Engineer: The binder covers a largely helical surface of a bacterial DM2 domain-containing protein, where aromatic and aliphatic side chains lie among lysines and arginines.

The target sequence is: MAKSNSAFMRPMNISEELAAVVGSGPMPRSEVVKKLWVYIKKNNLQDPMNKRNINADDNLKKVFGGKATVSMFEMTKLVSKHLS

The starting minibinder, 64 residues long, is: ETAEEIMAEYLRQVEEIVRRHPGYDYGFLMVLSVVEYARQQGLSPRELRSLLDELMRRIRAEAQ

Predicted structure:
């Protein structure tokens, strides 16, 4: 892990909305991603017809700005707004 | 060859972009998320690279 990946490894503050999904911070981005996908799998939030699409539950909808379904690319962009 | 080696390559590319465009640091989260998705879905290294190449094209287009 020699090249600058320590900069993205720093613990991040987590919004209340995101904490309902991944737990309270601070935590690094890698841990946020891991816990996010654990939550998605546990709650069966992937669209079975297209596993790249995420169907939000009530908690995740707050992170998604009210959107019910987003691609995993859009999800990650939305989640990033909840890290600081 | 491994997902970890592939991830490291793409994280270095994101680092270069963020150095020039600090507001695009969401790219780190995106690379990590695509790799985790690929791991859970059992995607081949070739499939993982294809997804990450698509991701990088999107990030670079937004950063220009």
């Amino acid at each position: 892990m020699a090249k600058s990946n320590s900069a993205f490894m720093r613990p991040m503050n987590i919004s209340e909305e995101l904490a309902a999904v991944v737990g309270s911070g601070p935590m690094p981005r890698s841990e946020v991603v891991k816990k996010l996908w654990v939550y998605i799998k546990k709650n069966n939030l992937q669209d079975p017809m297209n596993k790249r699409n995420i169907n939000a539950d009530d908690n995740l909808k707050k992170v998604f700005g009210g959107k019910a379904t987003v691609s995993m690319f859009e999800m990650t962009k939305l989640v990033s707004k909840h890290l600081s | 060859e491994t997902a970890e080696e592939i991830m490291a390559e793409y994280l270095r590319q994101v680092e270069e972009i963020v150095r020039r465009h600090p507001g695009y640091d969401y790219g780190f989260l995106m690379v990590l998320s695509v790799v985790e998705y690929a791991r859970q879905q059992g995607l081949s290294p070739r499939e993982l690279r294809s997804l990450l190449d698509e991701l990088m094209r999107r990030i670079r287009a937004e950063a220009q």

How do they meet?

Analyst: The binder's second helix makes most of the contacts, with help from the first and third. All structures and binding effects discussed here are inferred by computation, and none is measured. Each design is built on the best so far, the incumbent, and compared with it.

Engineer: What does R19A do? Binder Arg19, in the first helix, has no stable contact with the target.

Analyst: Predicted affinity stays about level, so the start remains the incumbent. Alanine finds no partner either, which probably explains the indifference.

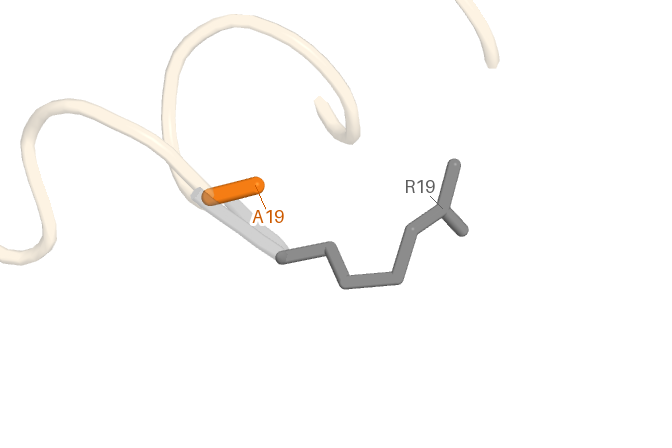
R19A is shown with the old side chain gray and the new one orange; target residues, blue in other close-ups, are too distant to draw. Only one of the repeated predictions is pictured each time, with dashes for its possible hydrogen bonds; the text counts only contacts that most of the models share.

Engineer: How about R12A with E36L? Binder Arg12 has no lasting target contact, while Glu36, in the second helix, lies against target Val33 and Trp37.

Analyst: Predicted affinity falls sharply. Leu36 keeps both partners and adds target Lys34, so the contacts don't explain the loss, and neither replacement can be blamed alone.

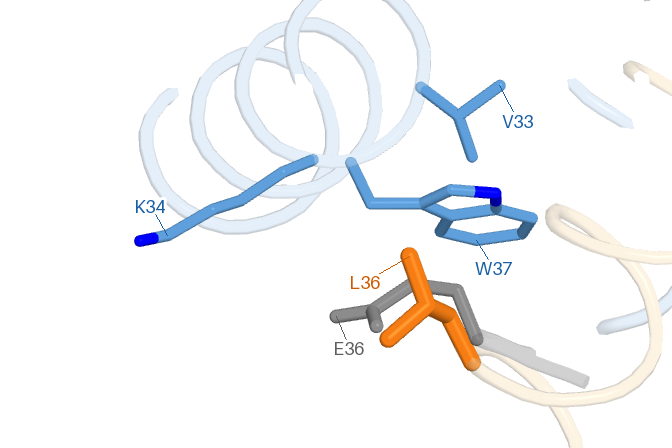
E36L is shown with target Val33, Lys34 and Trp37.

Engineer: Binder Tyr37, also in the second helix, touches target Trp37, Lys51, Arg52 and Met72. What happens with Y37W?

Analyst: There is a fall in predicted affinity. The new ring keeps those neighbours and hydrogen bonds to the backbone of target Lys51, but binder Gln40 loses touch with target Trp37. The extra bulk may disturb nearby packing.

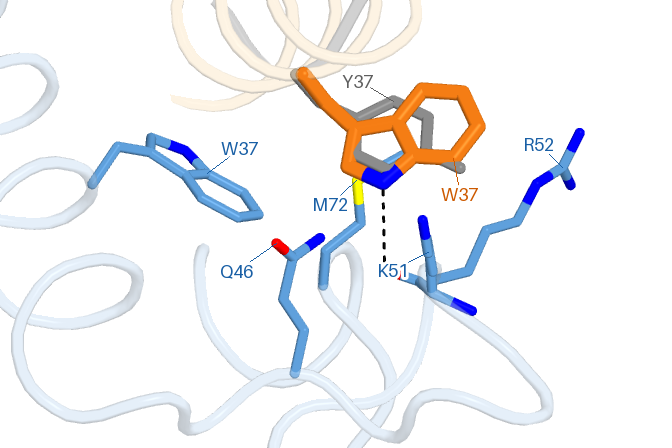
Y37W appears among target Trp37, Lys51, Arg52 and Met72.

Engineer: And Y37E, placing an acid among those same neighbours?

Analyst: Predicted affinity falls steeply, and no reliable binding arrangement emerges. Nearby positive charges apparently cannot make up for losing the ring's packing.

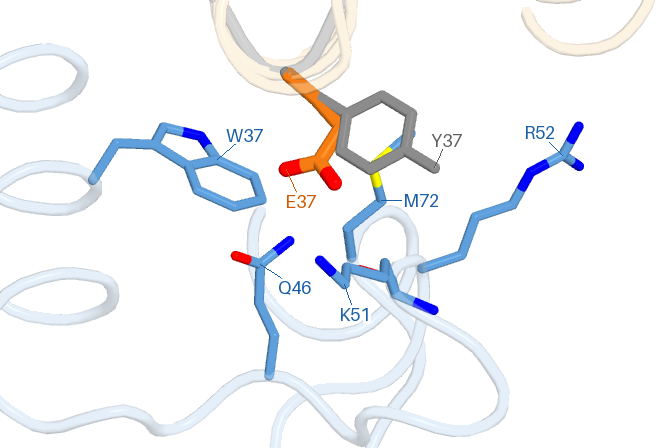
Y37E is laid onto the earlier pose, beside target Trp37, Lys51, Arg52 and Met72.

Engineer: What about the shorter acid there, Y37D?

Analyst: This also brings a large fall in predicted affinity. The binder sits differently, with Asp37 touching target Ala7 and forming a salt bridge to target Arg29. That suggests the ring helps hold the original placement.

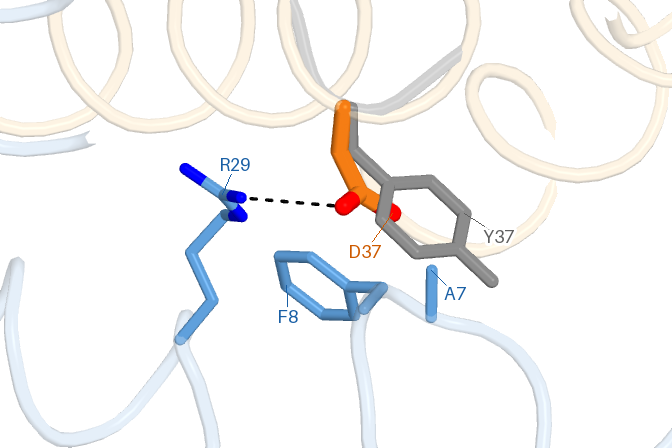
Y37D is shown with target Ala7, Phe8 and Arg29, the old binder laid onto the new pose.

Engineer: Binder Leu32, in the second helix, nestles against target Phe8, Arg29, Ser30 and Val33. How does L32F fare?

Analyst: Predicted affinity falls. Phenylalanine reaches the same residues, but binder Val34 loses contact with target Phe73. Perhaps the larger, rigid ring nudges the helix.

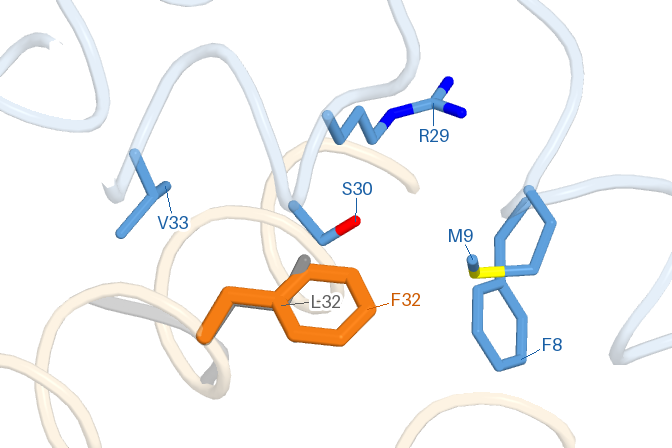
L32F sits beside target Phe8, Arg29, Ser30 and Val33.

Engineer: In the third helix, binder Glu54 forms a salt bridge with target Arg52. What follows from E54D?

Analyst: Little changes in predicted affinity, and the incumbent stays. The shorter acid loses the bridge, and binder Met30 parts from target Phe73, so neither contact seems essential.

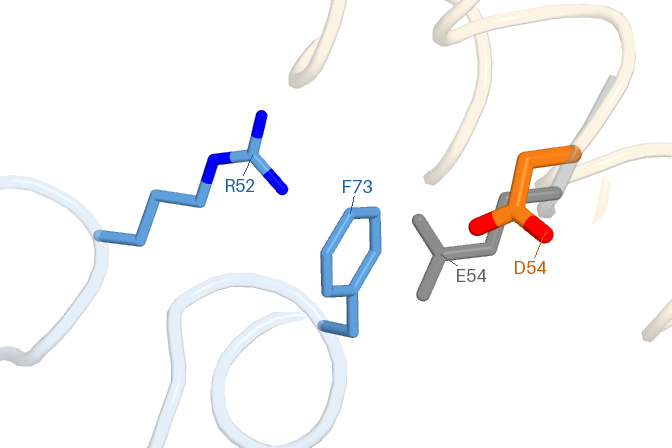
E54D is drawn with target Arg52 and Phe73.

Engineer: What about V34A? Binder Val34 rests against target Met72 and Phe73 from the second helix.

Analyst: Predicted affinity rises, making this design the incumbent. Alanine only grazes those residues, while binder Leu51 gains target Phe73 and binder Met30 loses target Thr76. Valine branches at its beta carbon, close to the backbone, and removing that branch may favor the helix or let it settle differently.

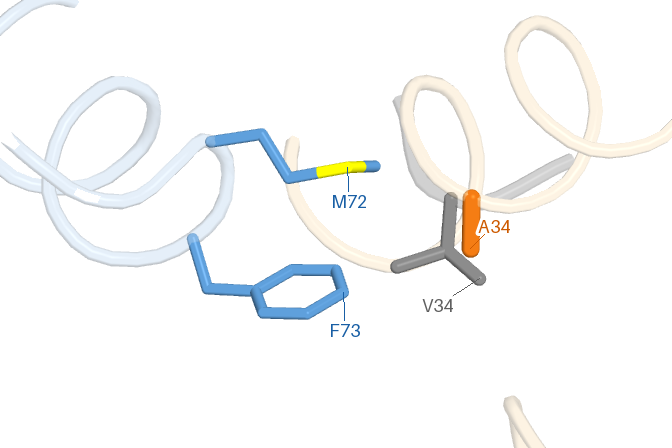
V34A appears next to target Met72 and Phe73.

Engineer: One turn away, binder Met30 now touches target Phe73 and Lys77. What does M30A do?

Analyst: It raises predicted affinity, and the incumbent now carries V34A and M30A. Ala30 meets target Thr76 instead. A small side chain plausibly lets the two helices fit together more easily.

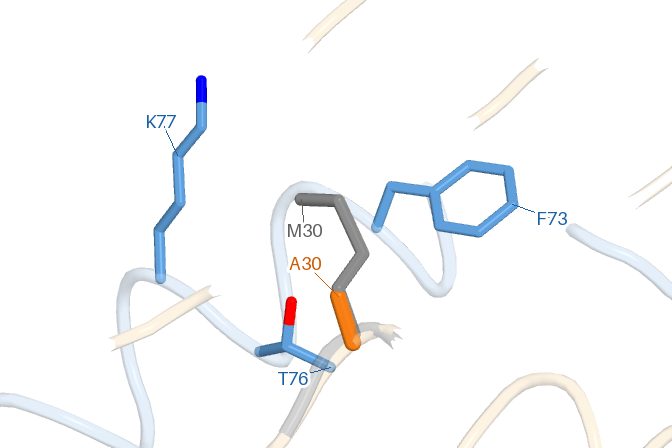
M30A is shown with target Phe73, Thr76 and Lys77.

Engineer: Binder Ser33, midway along the second helix, hydrogen bonds to target Trp37. How does S33D compare?

Analyst: Predicted affinity falls. The binder adopts another pose, where Asp33 pairs with target Arg29 and touches target Val33. A charge is probably poorly accommodated in serine's largely nonpolar surroundings.

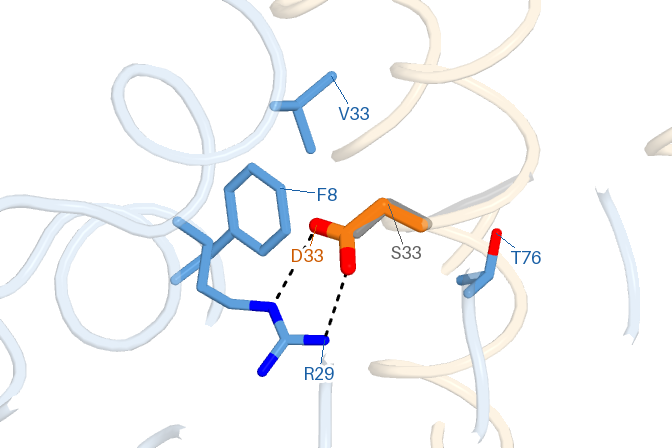
S33D is shown with target Phe8, Arg29, Val33 and Thr76, the old binder laid onto the new pose.

Engineer: Suppose that serine takes S33Q, together with Q40F. Binder Gln40, farther along the helix, lies against target Trp37 and Lys41.

Analyst: The pair lowers predicted affinity. Gln33 keeps the hydrogen bond, packs against target Trp37 and Met72, and bonds to the latter's backbone, while Phe40 retains glutamine's partners. These contacts reveal neither the cause nor which replacement is responsible.

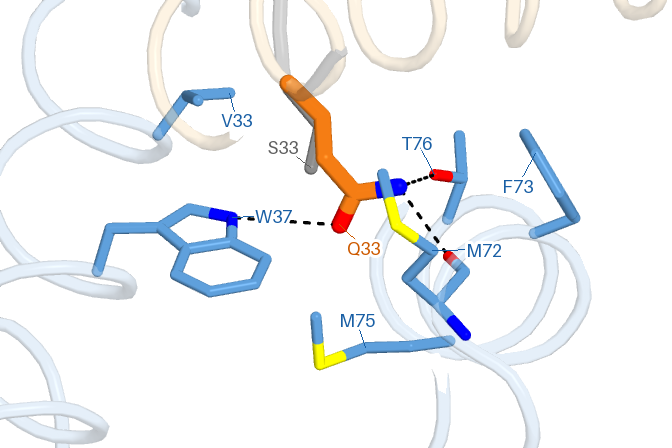
S33Q appears among target Val33, Trp37, Met72 and Phe73.

Engineer: Y37F removes the hydroxyl from binder Tyr37, still beside target Trp37, Lys51, Arg52 and Met72. What results?

Analyst: Predicted affinity holds roughly steady, and tyrosine stays. Phenylalanine keeps the same partners. Given the results with tryptophan and the acids, a six-membered aromatic ring seems to matter more than the hydroxyl.

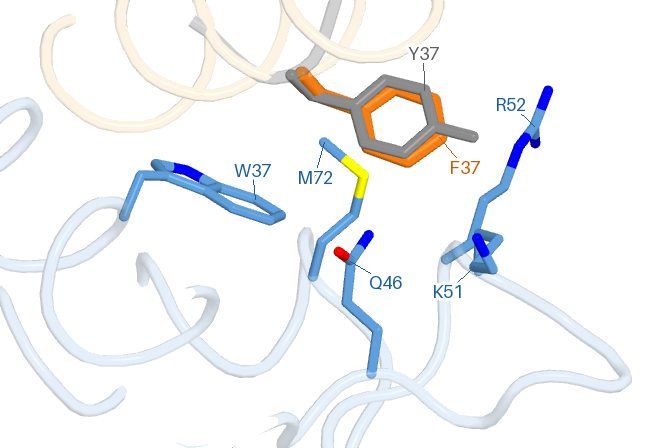
Y37F is drawn with target Trp37, Lys51, Arg52 and Met72.

Engineer: And L51Y, in the third helix, where binder Leu51 touches target Phe73?

Analyst: It leaves predicted affinity about the same and isn't kept. Tyr51 contacts target Arg52 and Met72, while binder Tyr26, Ala30 and Arg58 pick up target Phe73. The rearrangement looks like an even trade.

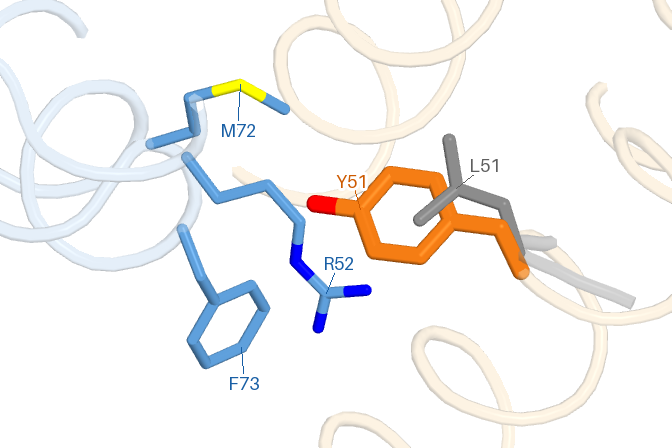
L51Y is shown near target Arg52, Met72 and Phe73.

Engineer: What about L11P with E62D? Binder Leu11, in the first helix, touches target Phe8, and binder Glu62, in the third, pairs with target Lys77.

Analyst: Predicted affinity falls a long way, although both contacts persist. Proline lacks the backbone hydrogen bond donor a helix needs and may destabilize the fold, but its effect isn't separated from that of E62D.

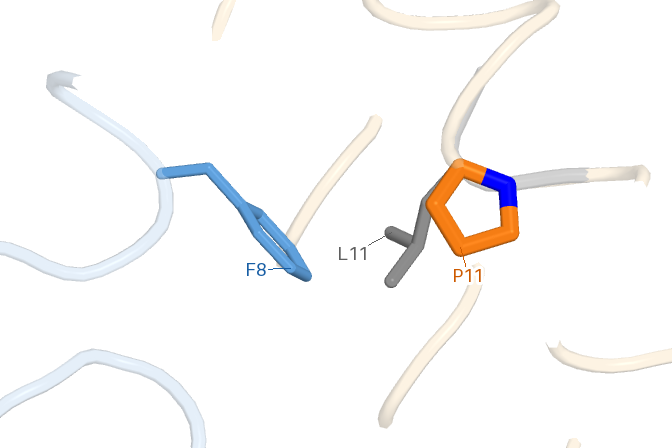
L11P appears beside target Phe8.

Engineer: How do M7E and Y24L fare together? Neither binder Met7, in the first helix, nor Tyr24, in the following loop, consistently touches the target.

Analyst: Predicted affinity rises, and both join the incumbent. Neither new residue has a stable target contact, but binder Ser33 gains target Val33, and binder Arg58 gains target Phe73. An indirect effect on the binder's shape or charge is possible, with no way to divide the credit.

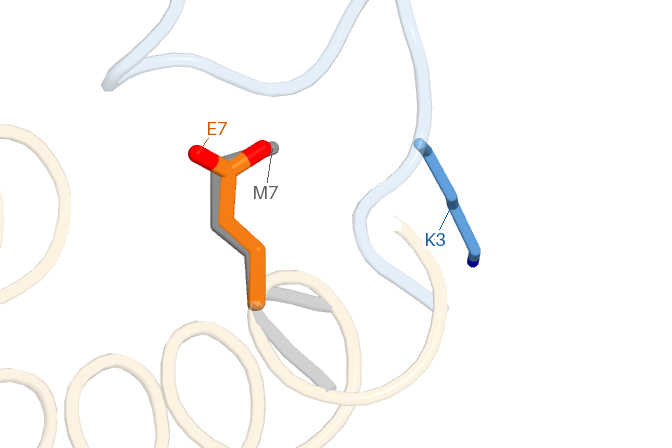
M7E is drawn with target Lys3.

Engineer: Binder Ala34 now just brushes target Met72. What does A34M do?

Analyst: Predicted affinity is essentially unchanged, so alanine stays. Met34 lies against target Met72 and Phe73, which also gain contacts with binder Leu51 and Glu54, respectively. Since a long side chain fits, valine's drawback is more likely its branching than its size.

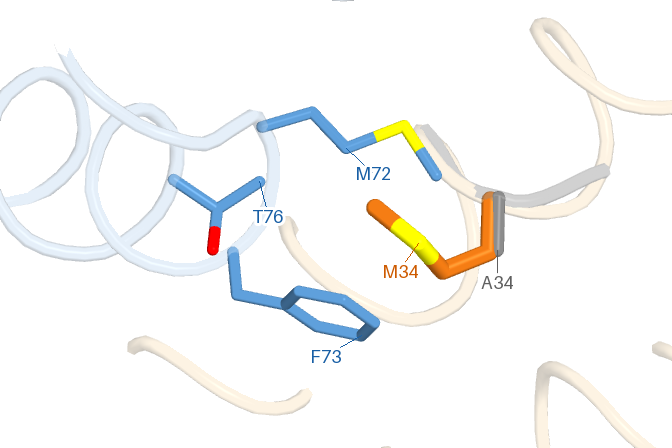
A34M sits among target Met72, Phe73 and Thr76.

Engineer: Consider Y37I with Q41W, both in the second helix. Binder Tyr37 now touches target Trp37, Lys51 and Met72, while binder Gln41 only skims target Lys41, Gln46 and Lys51.

Analyst: The fall in predicted affinity is large. Ile37 keeps target Trp37 and Met72, leaving Lys51 to the new tryptophan. Binder Ser33 and Glu36 lose target Val33, and binder Leu51 loses target Phe73. Removing the tyrosine ring is a plausible cause, though Q41W may contribute.

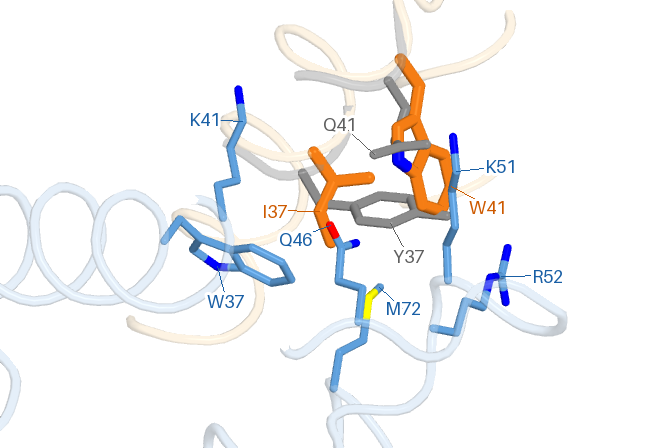
Y37I and Q41W are shown with target Trp37, Lys41, Gln46, Lys51 and Met72.

Engineer: Binder Leu29, early in the second helix, contacts target Arg29, Thr76, Val79, Ser80 and Leu83. What about L29I?

Analyst: Predicted affinity hardly moves, and leucine stays. Isoleucine gives up target Val79 and Ser80 and reaches target Val33, which binder Ser33 and Glu36 release. This patch appears to accept either aliphatic shape.

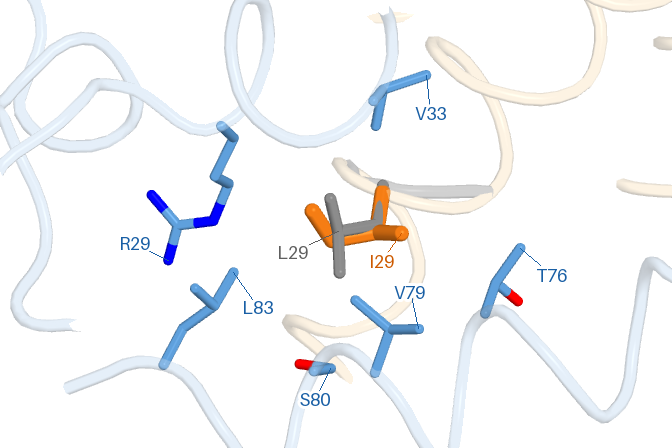
L29I appears with target Arg29, Val33, Thr76, Val79, Ser80 and Leu83.

Engineer: Which design comes out best overall?

Analyst: The one carrying M7E, Y24L, M30A and V34A. Its predicted affinity is far above the start's, and its interface is modelled with confidence.

Its sequence is: ETAEEIEAEYLRQVEEIVRRHPGLDYGFLAVLSAVEYARQQGLSPRELRSLLDELMRRIRAEAQ

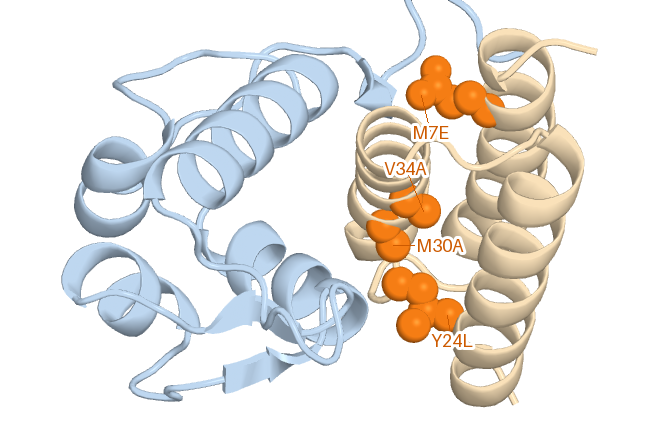
The whole final complex shows the target in pale blue and the binder in pale orange, with side chains that differ from the start as orange spheres.

Engineer: So what does this target want from a binder?

Analyst: The predictions favor a second helix with an aliphatic residue at binder position 29, facing target Thr76 and Leu83, and leucine over phenylalanine at 32, against target Val33. They favor serine at binder position 33, hydrogen bonded to target Trp37, and tyrosine or phenylalanine at binder position 37, against target Trp37 and Met72. Alanine suits binder position 30, and alanine or methionine suits 34. Binder Glu7 and Leu24 are favored as a pair, apparently indirectly.

Around that core, binder Leu11 and Phe28 cover target Phe8, while binder Leu51, Leu55 and Arg58 cover target Phe73. Binder Asp25, Glu54 and Glu62 pair with target Arg29, Arg52 and Lys77, respectively, though the Glu54 bridge seems dispensable.

In the binder, the predictions disfavor aspartate at 33, acids or tryptophan at 37, and probably proline within a helix. Added contacts alone don't guarantee a rise in predicted affinity.